# A nanobody against the helical face of a DjlA N-terminal domain protein

This site, on a bacterial co-chaperone DjlA N-terminal domain-containing protein, mixes aromatic and aliphatic helix side chains with charged neighbours. A binder must cover the greasy surface while accommodating groups that prefer water.

Target sequence: MTEKSRAKELVGYSFLVVFANDDTIDEKELAMIERLALEDGVVDDKEKEILRRLFDRLDHYTVARKVVEEINSFRKQHDI

Starting nanobody: QVQLVESGGGSVQAGGSLRLSCAASGSISSIEVMGWYRQAPGKQRELVAAIASDGSTKYADFVKGRFTISRDNAKNTVYLQMNSLKPEDTAVYYCKALVLLDDPSGDLADYWGQGTQVTVSS

Modelled complex:
């Protein structure tokens, strides 16, 4: 069924990535998270809450600087 | 506080099967991911399989269809069915859970079990 909510799909992918990678993500994984969050061009309030929890968990020492900068830009752009 | 208890490990001959279980208990709002890691002597701990609350799964490449992860949400329990076991699967298997804590902070926390030994002899 394609009626699984966009927020639920975002949660599944994002948390599996963070779980598997010990609280780090790479550029490709971030791009997929961004794609899932922006499926219809906007990040809704439910998705913002999910992304805040995920991004707050990431350890800046283990995430590449380039990826941290993109996360920060994405958060600012979408009020996350 | 959350506690993870593994069971089902043991010794088996190559080609055999084992089923691991991990039950979570404590102050849990939701369990976002449960899964299994393993660590063989002299090696780094590596992901085996994980399952998210929406049923999505991730398997390490070495699994190659031999293991199946599943969860029973009513029991807060994850299972790993391990078939066609090889000597290289010998390791301590650790349960891990990513838990949304039942408090106003909404913090995500990870918890580890104590590990269960799996030994596969040729």
């Amino acid at each position: 069924m394609t009626e699984k909510s966009r927020a639920k799909e975002l949660v599944g992918y994002s948390f599996l990535v963070v779980f598997a990678n010990d609280d780090t993500i790479d550029e490709k994984e971030l791009a997929m998270i961004e794609r899932l969050a922006l499926e219809d061009g906007v990040v809704d309030d439910k998705e913002k809450e999910i992304l805040r929890r995920l991004f707050d968990r990431l350890d800046h020492y283990t995430v590449a600087r380039k990826v941290v900068e993109e996360i920060n830009s994405f958060r600012k752009q979408h009020d996350i | 506080q959350v506690q993870l208890v593994e069971s089902g490990g043991g010794s088996v001959q190559a080609g055999g099967s084992l089923r691991l279980s991990c039950a979570a208990s404590g102050s849990i709002s939701s369990i976002e991911v449960m899964g299994w890691y393993r660590q063989a002597p002299g090696k780094q701990r590596e992901l085996v399989a994980a399952i998210a609350s929406d049923g999505s799964t991730k398997y390490a490449d070495f699994v190659k269809g031999r293991f199946t992860i599943s969860r029973d949400n009513a029991k807060n329990t994850v299972y790993l069915q391990m078939n066609s076991l090889k000597p290289e699967d010998t390791a301590v298997y650790y349960c891990k859970a990513l838990v949304l804590l039942d408090d106003p902070s909404g913090d995500l926390a990870d918890y580890w079990g104590q590990g269960t030994q799996v030994t596969v002899s040729s």

All structures and binding changes described here were computed, not measured. Mutations are always in the nanobody, and numbering runs sequentially along each chain, without an antibody scheme.

## The CDRs along the target helix

The first candidate carried A50→S in CDR2, where alanine lay against target F19. It was predicted to bind worse than the parent sequence, and no reliable complex emerged. A hydroxyl may be poorly solvated beside that ring.

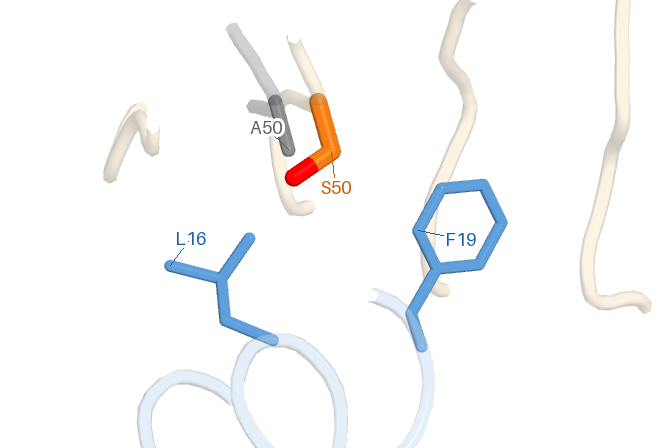
A50→S near target L16 and F19, with the old side chain gray, the new one orange and target residues blue. Here and below, any dashes link polar atoms that lie close in one sampled model; some don't hold up in repeat predictions, and the text doesn't count them.

Next came E32→Y in CDR1 and S105→R in CDR3. E32 had touched target F15, while S105 had no steady partner. Predicted affinity exceeded the parent's, and both mutations were kept. Y32 lay against target V11, F15 and R53 and hydrogen-bonded to R53, although binder K96 and L108 lost hydrogen bonds. R105 found no steady partner either, making tyrosine the likelier contributor.

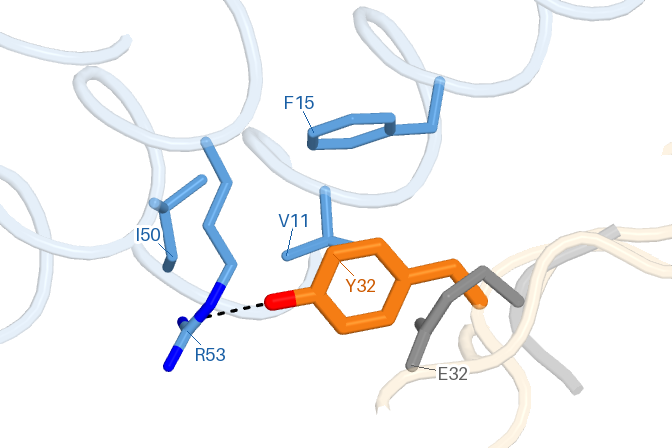
E32→Y with target V11, F15, I50 and R53.

G35→S added a side chain in CDR1 where glycine only grazed target F19. This probably impaired binding severely. Serine met F19, but framework Y37 lost its hydrogen bond to that residue's backbone, suggesting that glycine leaves space the target needs.

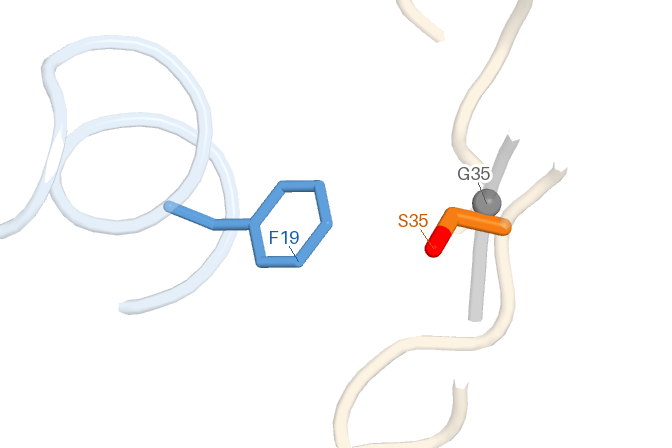
G35→S beside target F19.

Y32→F removed the hydroxyl from the ring contacting target V11, F15 and R53. The binder was predicted to bind worse. Phenylalanine retained V11 and F15 but lost R53, as did binder L100, so the hydroxyl apparently helped hold that arginine.

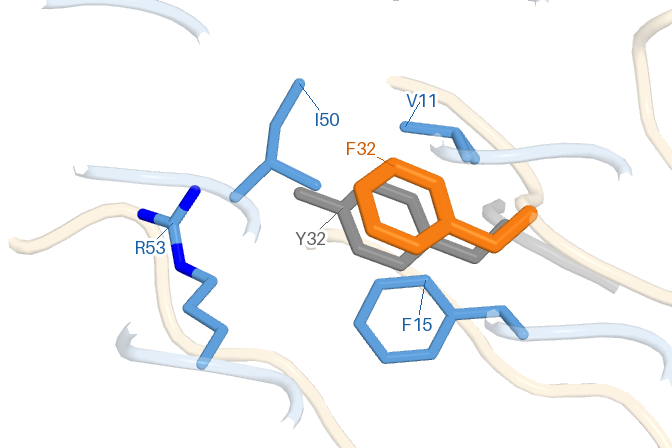
Y32→F with target V11, F15, I50 and R53.

Y32→L was combined with V33→P, replacing both that tyrosine and a CDR1 valine touching target F15, L16 and F19. Computed affinity fell far below the parent's, and the binder's placement was uncertain. The lost ring or proline's backbone constraint could have been responsible.

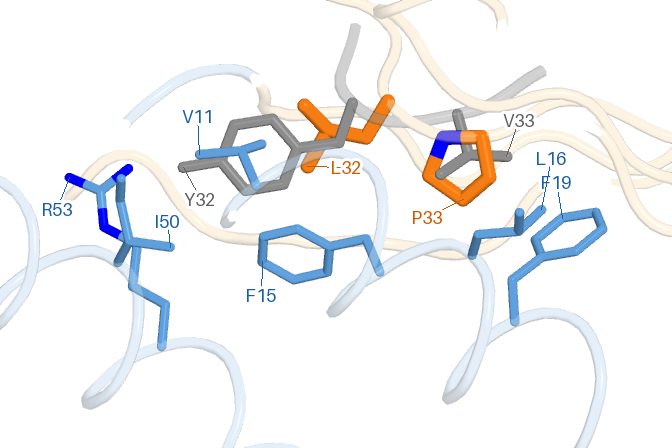
Y32→L and V33→P with target V11, F15, L16, F19 and R53.

Another candidate paired Y32→L with G35→L, changing the partner of target R53 and the glycine beside target F19. These probably weakened binding greatly. With no dependable model, crowding at F19 could not be separated from loss of the tyrosine.

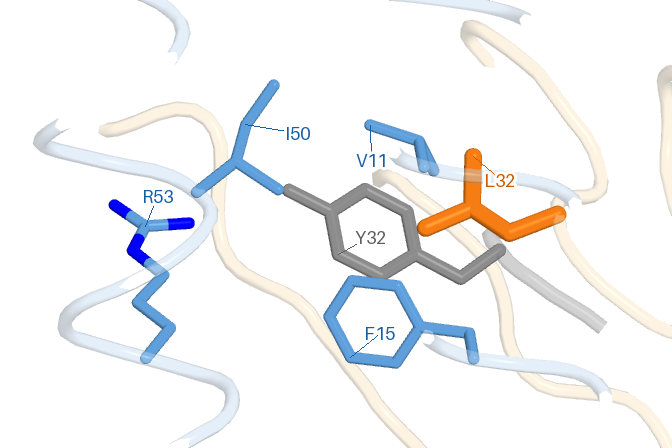
Y32→L near target V11, F15, I50 and R53.

## CDR2 and the neighbouring side chains

A52→G in CDR2 and L100→V in CDR3 shortened residues touching target G12 and L16, and target R53, respectively. The binder was predicted to bind about like the parent, which stayed in place. G52 only brushed L16, while V100 still reached R53. New contacts from binder D54 to G12 and binder K58 to L16 may have compensated.

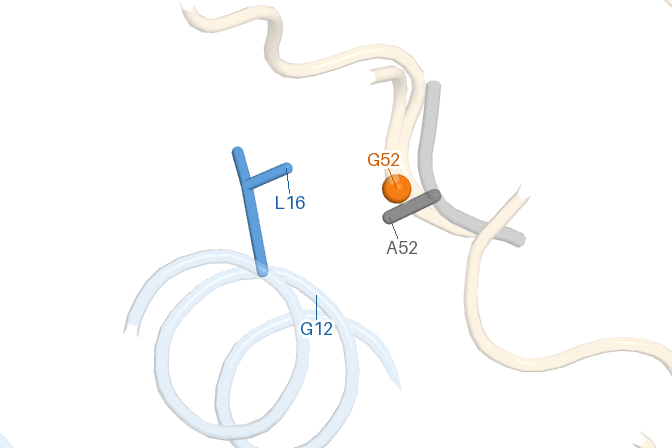
A52→G beside target G12 and L16.

V33→A and D54→A trimmed the valine against target F15, L16 and F19 and the CDR2 aspartate against target K8. Predicted affinity trailed the parent's. A33 retained only F19, and A54 still touched K8, but without a negative charge to complement it. Either loss could have mattered.

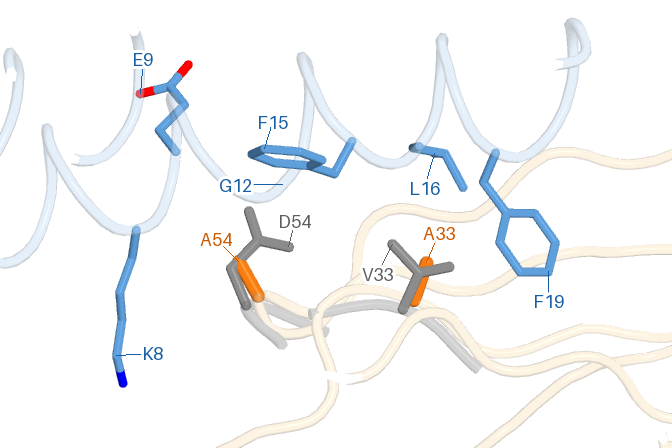
V33→A and D54→A with target K8, F15, L16 and F19.

V33→A was then tested alone, shortening the same contact with target F15, L16 and F19. It probably made little difference to binding and was not adopted. Alanine again kept only F19, while binder D54 and K58 gained target G12 and L16, respectively. The preceding loss therefore seemed to involve D54→A, alone or in combination.

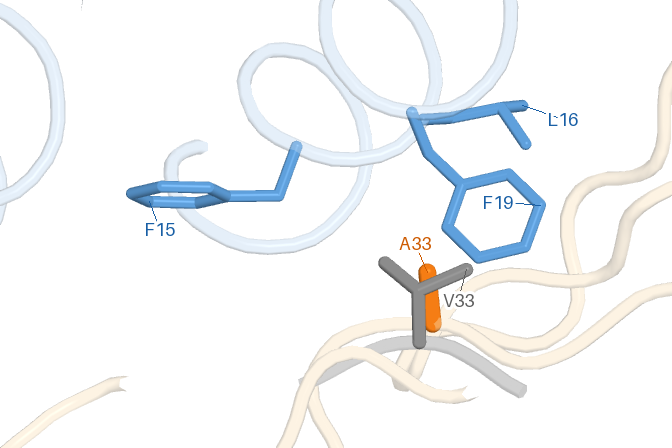
V33→A with target F15, L16 and F19.

## CDR3 and the target's aromatic patch

T57→I altered a CDR2 residue that skimmed target L16, and L98→F a CDR3 residue resting on target F15. This binder was predicted to bind better and became the parent. I57 remained peripheral, whereas F98 reached target F15, V18, F19 and R57. The broader ring plausibly covered the patch more fully, though this pair did not isolate its effect.

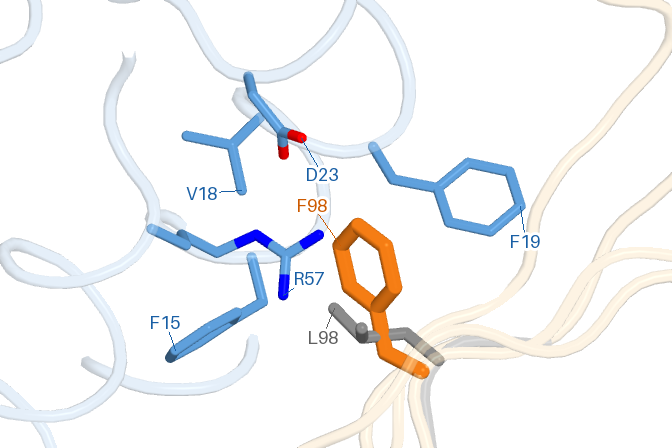
L98→F with target F15, V18, F19, D23 and R57.

A97→I and L100→F enlarged CDR3 residues that had grazed target F19 and leaned on target R53, respectively. Modelled affinity fell well short of the parent's. I97 gained nothing, and F100 added target F15, but binder Y32 lost its hydrogen bond to R53 and framework L47 left F19. Extra bulk at either position may have distorted the fit, despite a salt bridge from binder K96 to target D22.

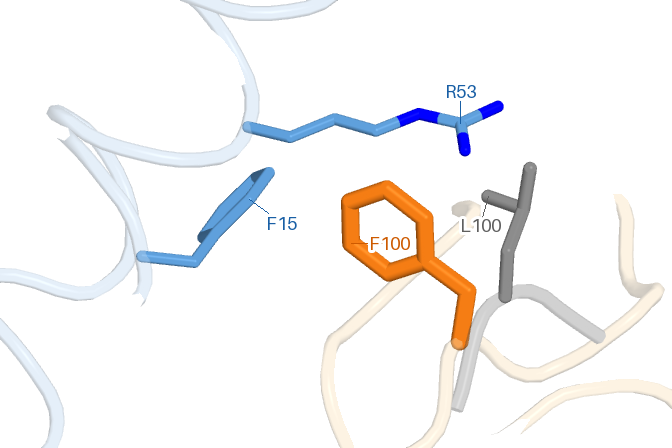
L100→F beside target F15 and R53.

Y32→L by itself replaced the tyrosine contacting target V11, F15 and R53. It probably damaged binding badly, and no convincing complex formed. Leucine lacks both ring and hydroxyl, a loss that could alone explain the earlier pairs containing it.

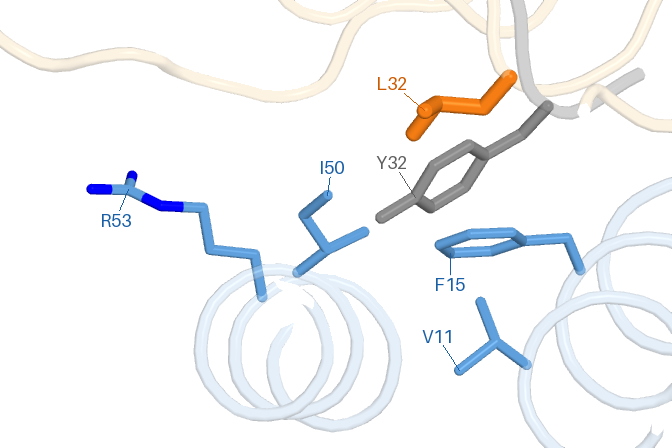
Y32→L with target V11, F15, I50 and R53.

## The CDR2 rim and the pocket around target F19

S56→R lengthened a CDR2 residue that had only slight contact with target L16. The binder was predicted to bind better, and the mutation was carried forward. Arginine reached target Y13, although binder A52 left L16 and binder L108 left target R53. A long cationic side chain can lie favourably against an aromatic ring, which may explain the gain.

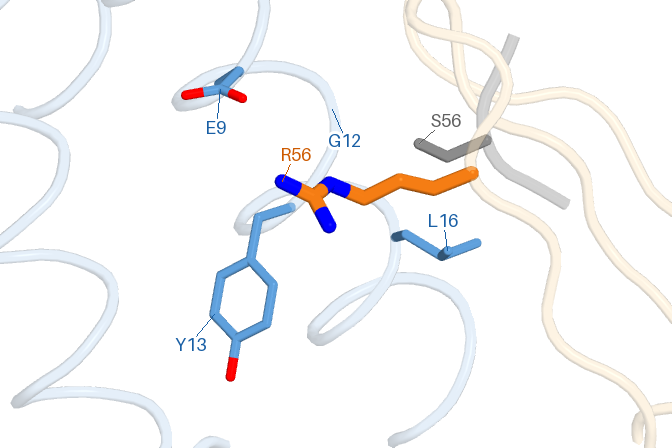
S56→R with target E9, G12, Y13 and L16.

G35→A and D54→H changed the glycine near target F19 and the aspartate touching target K8 and G12. Predicted affinity was far below the parent's, with no trustworthy binding geometry. Crowding and loss of charge both fitted earlier results, but remained inseparable here.

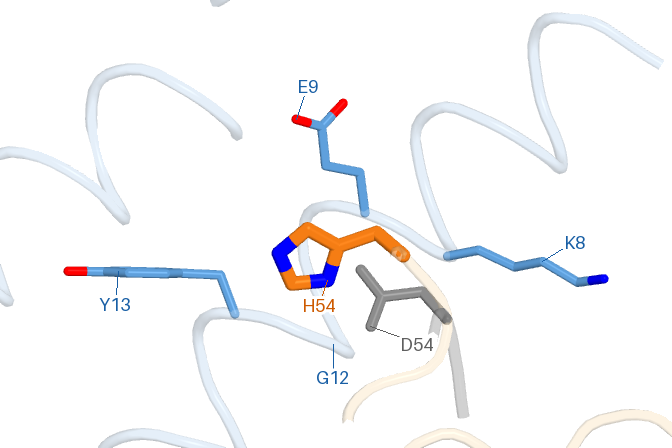
D54→H near target K8, E9, G12 and Y13.

G35→I, at the glycine bordering target F19, accompanied F98→L, at the ring spanning target F15, V18, F19 and R57. Together they probably impaired binding severely. L98 kept only F15 and F19. I35 touched target F19 and A20, while framework Y37 and L47 lost F19, as though isoleucine had wedged them away.

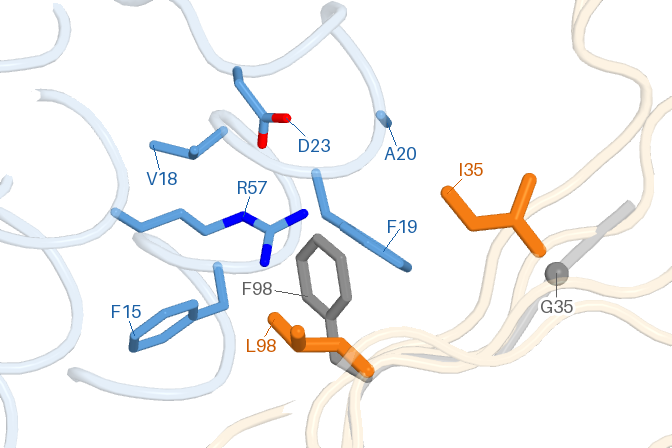
G35→I and F98→L with target F15, V18, F19, A20 and R57.

Y32→L and R56→M replaced the partners of target V11, F15 and R53, and of target Y13, respectively. The binder was predicted to bind far worse. L32 held only F15, while M56 touched target Y13 and L16. Since Y32→L had been so costly alone, little could be inferred about methionine.

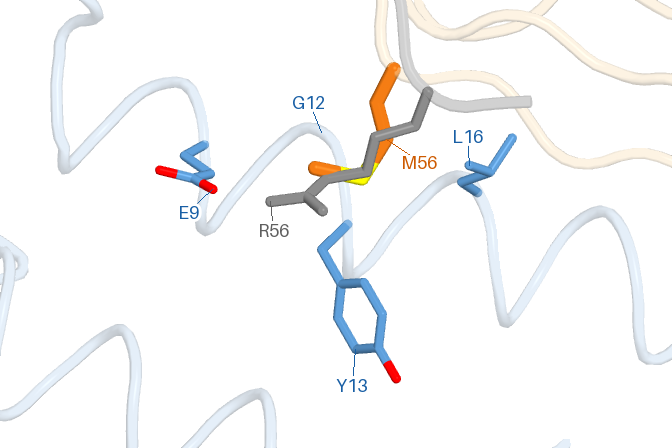
R56→M with target E9, G12, Y13 and L16.

I57→T restored the original residue at a position just brushing target L16. Computed affinity roughly equalled the parent's, and isoleucine was retained. Threonine was equally peripheral, suggesting that L98→F had supplied the gain in their earlier pairing.

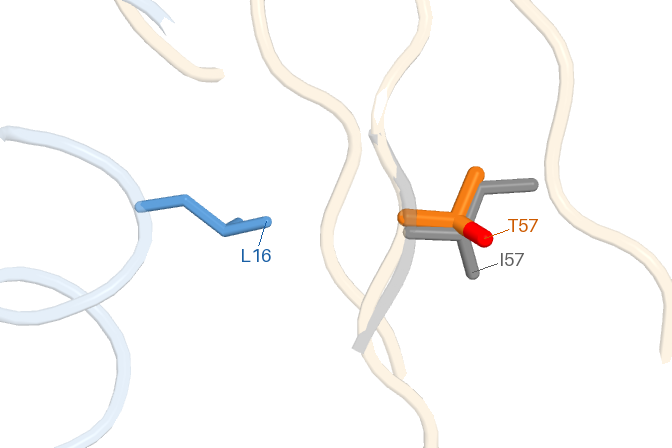
I57→T beside target L16.

## What the target favours

The best design was the S56→R candidate, which also carried E32→Y, T57→I, L98→F and S105→R. It had a confidently modelled interface and was predicted to bind far better than the starting nanobody.

Final sequence: QVQLVESGGGSVQAGGSLRLSCAASGSISSIYVMGWYRQAPGKQRELVAAIASDGRIKYADFVKGRFTISRDNAKNTVYLQMNSLKPEDTAVYYCKAFVLLDDPRGDLADYWGQGTQVTVSS

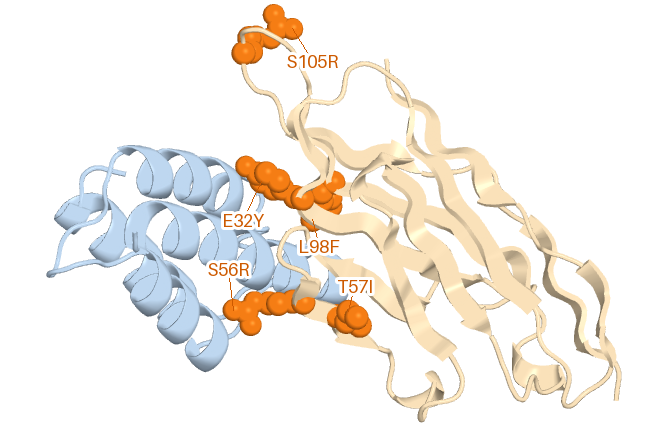
The whole final complex, with the target pale blue, the binder pale orange and side chains that differ from the start as orange spheres.

The predictions favoured a close hydrophobic fit around target F15 and F19. On the binder, that meant tyrosine at 32, with its ring against target V11 and F15 and its hydroxyl available to target R53, and phenylalanine at 98 across the aromatic patch. Glycine at 35 and alanine at 50 appeared to leave F19 a snug, nonpolar seat beside binder Y37 and L47. At the rim, they favoured arginine at 56 against target Y13 and, less certainly, aspartate at 54 near target K8, while binder D110 kept its salt bridge to target R57.

Threonine or isoleucine served at 57, and the models tolerated alanine at 33 and the paired shortening of 52 and 100. They argued against adding a side chain at 35, putting a hydroxyl at 50, replacing Y32 with phenylalanine or especially leucine, and enlarging 97 and 100 together.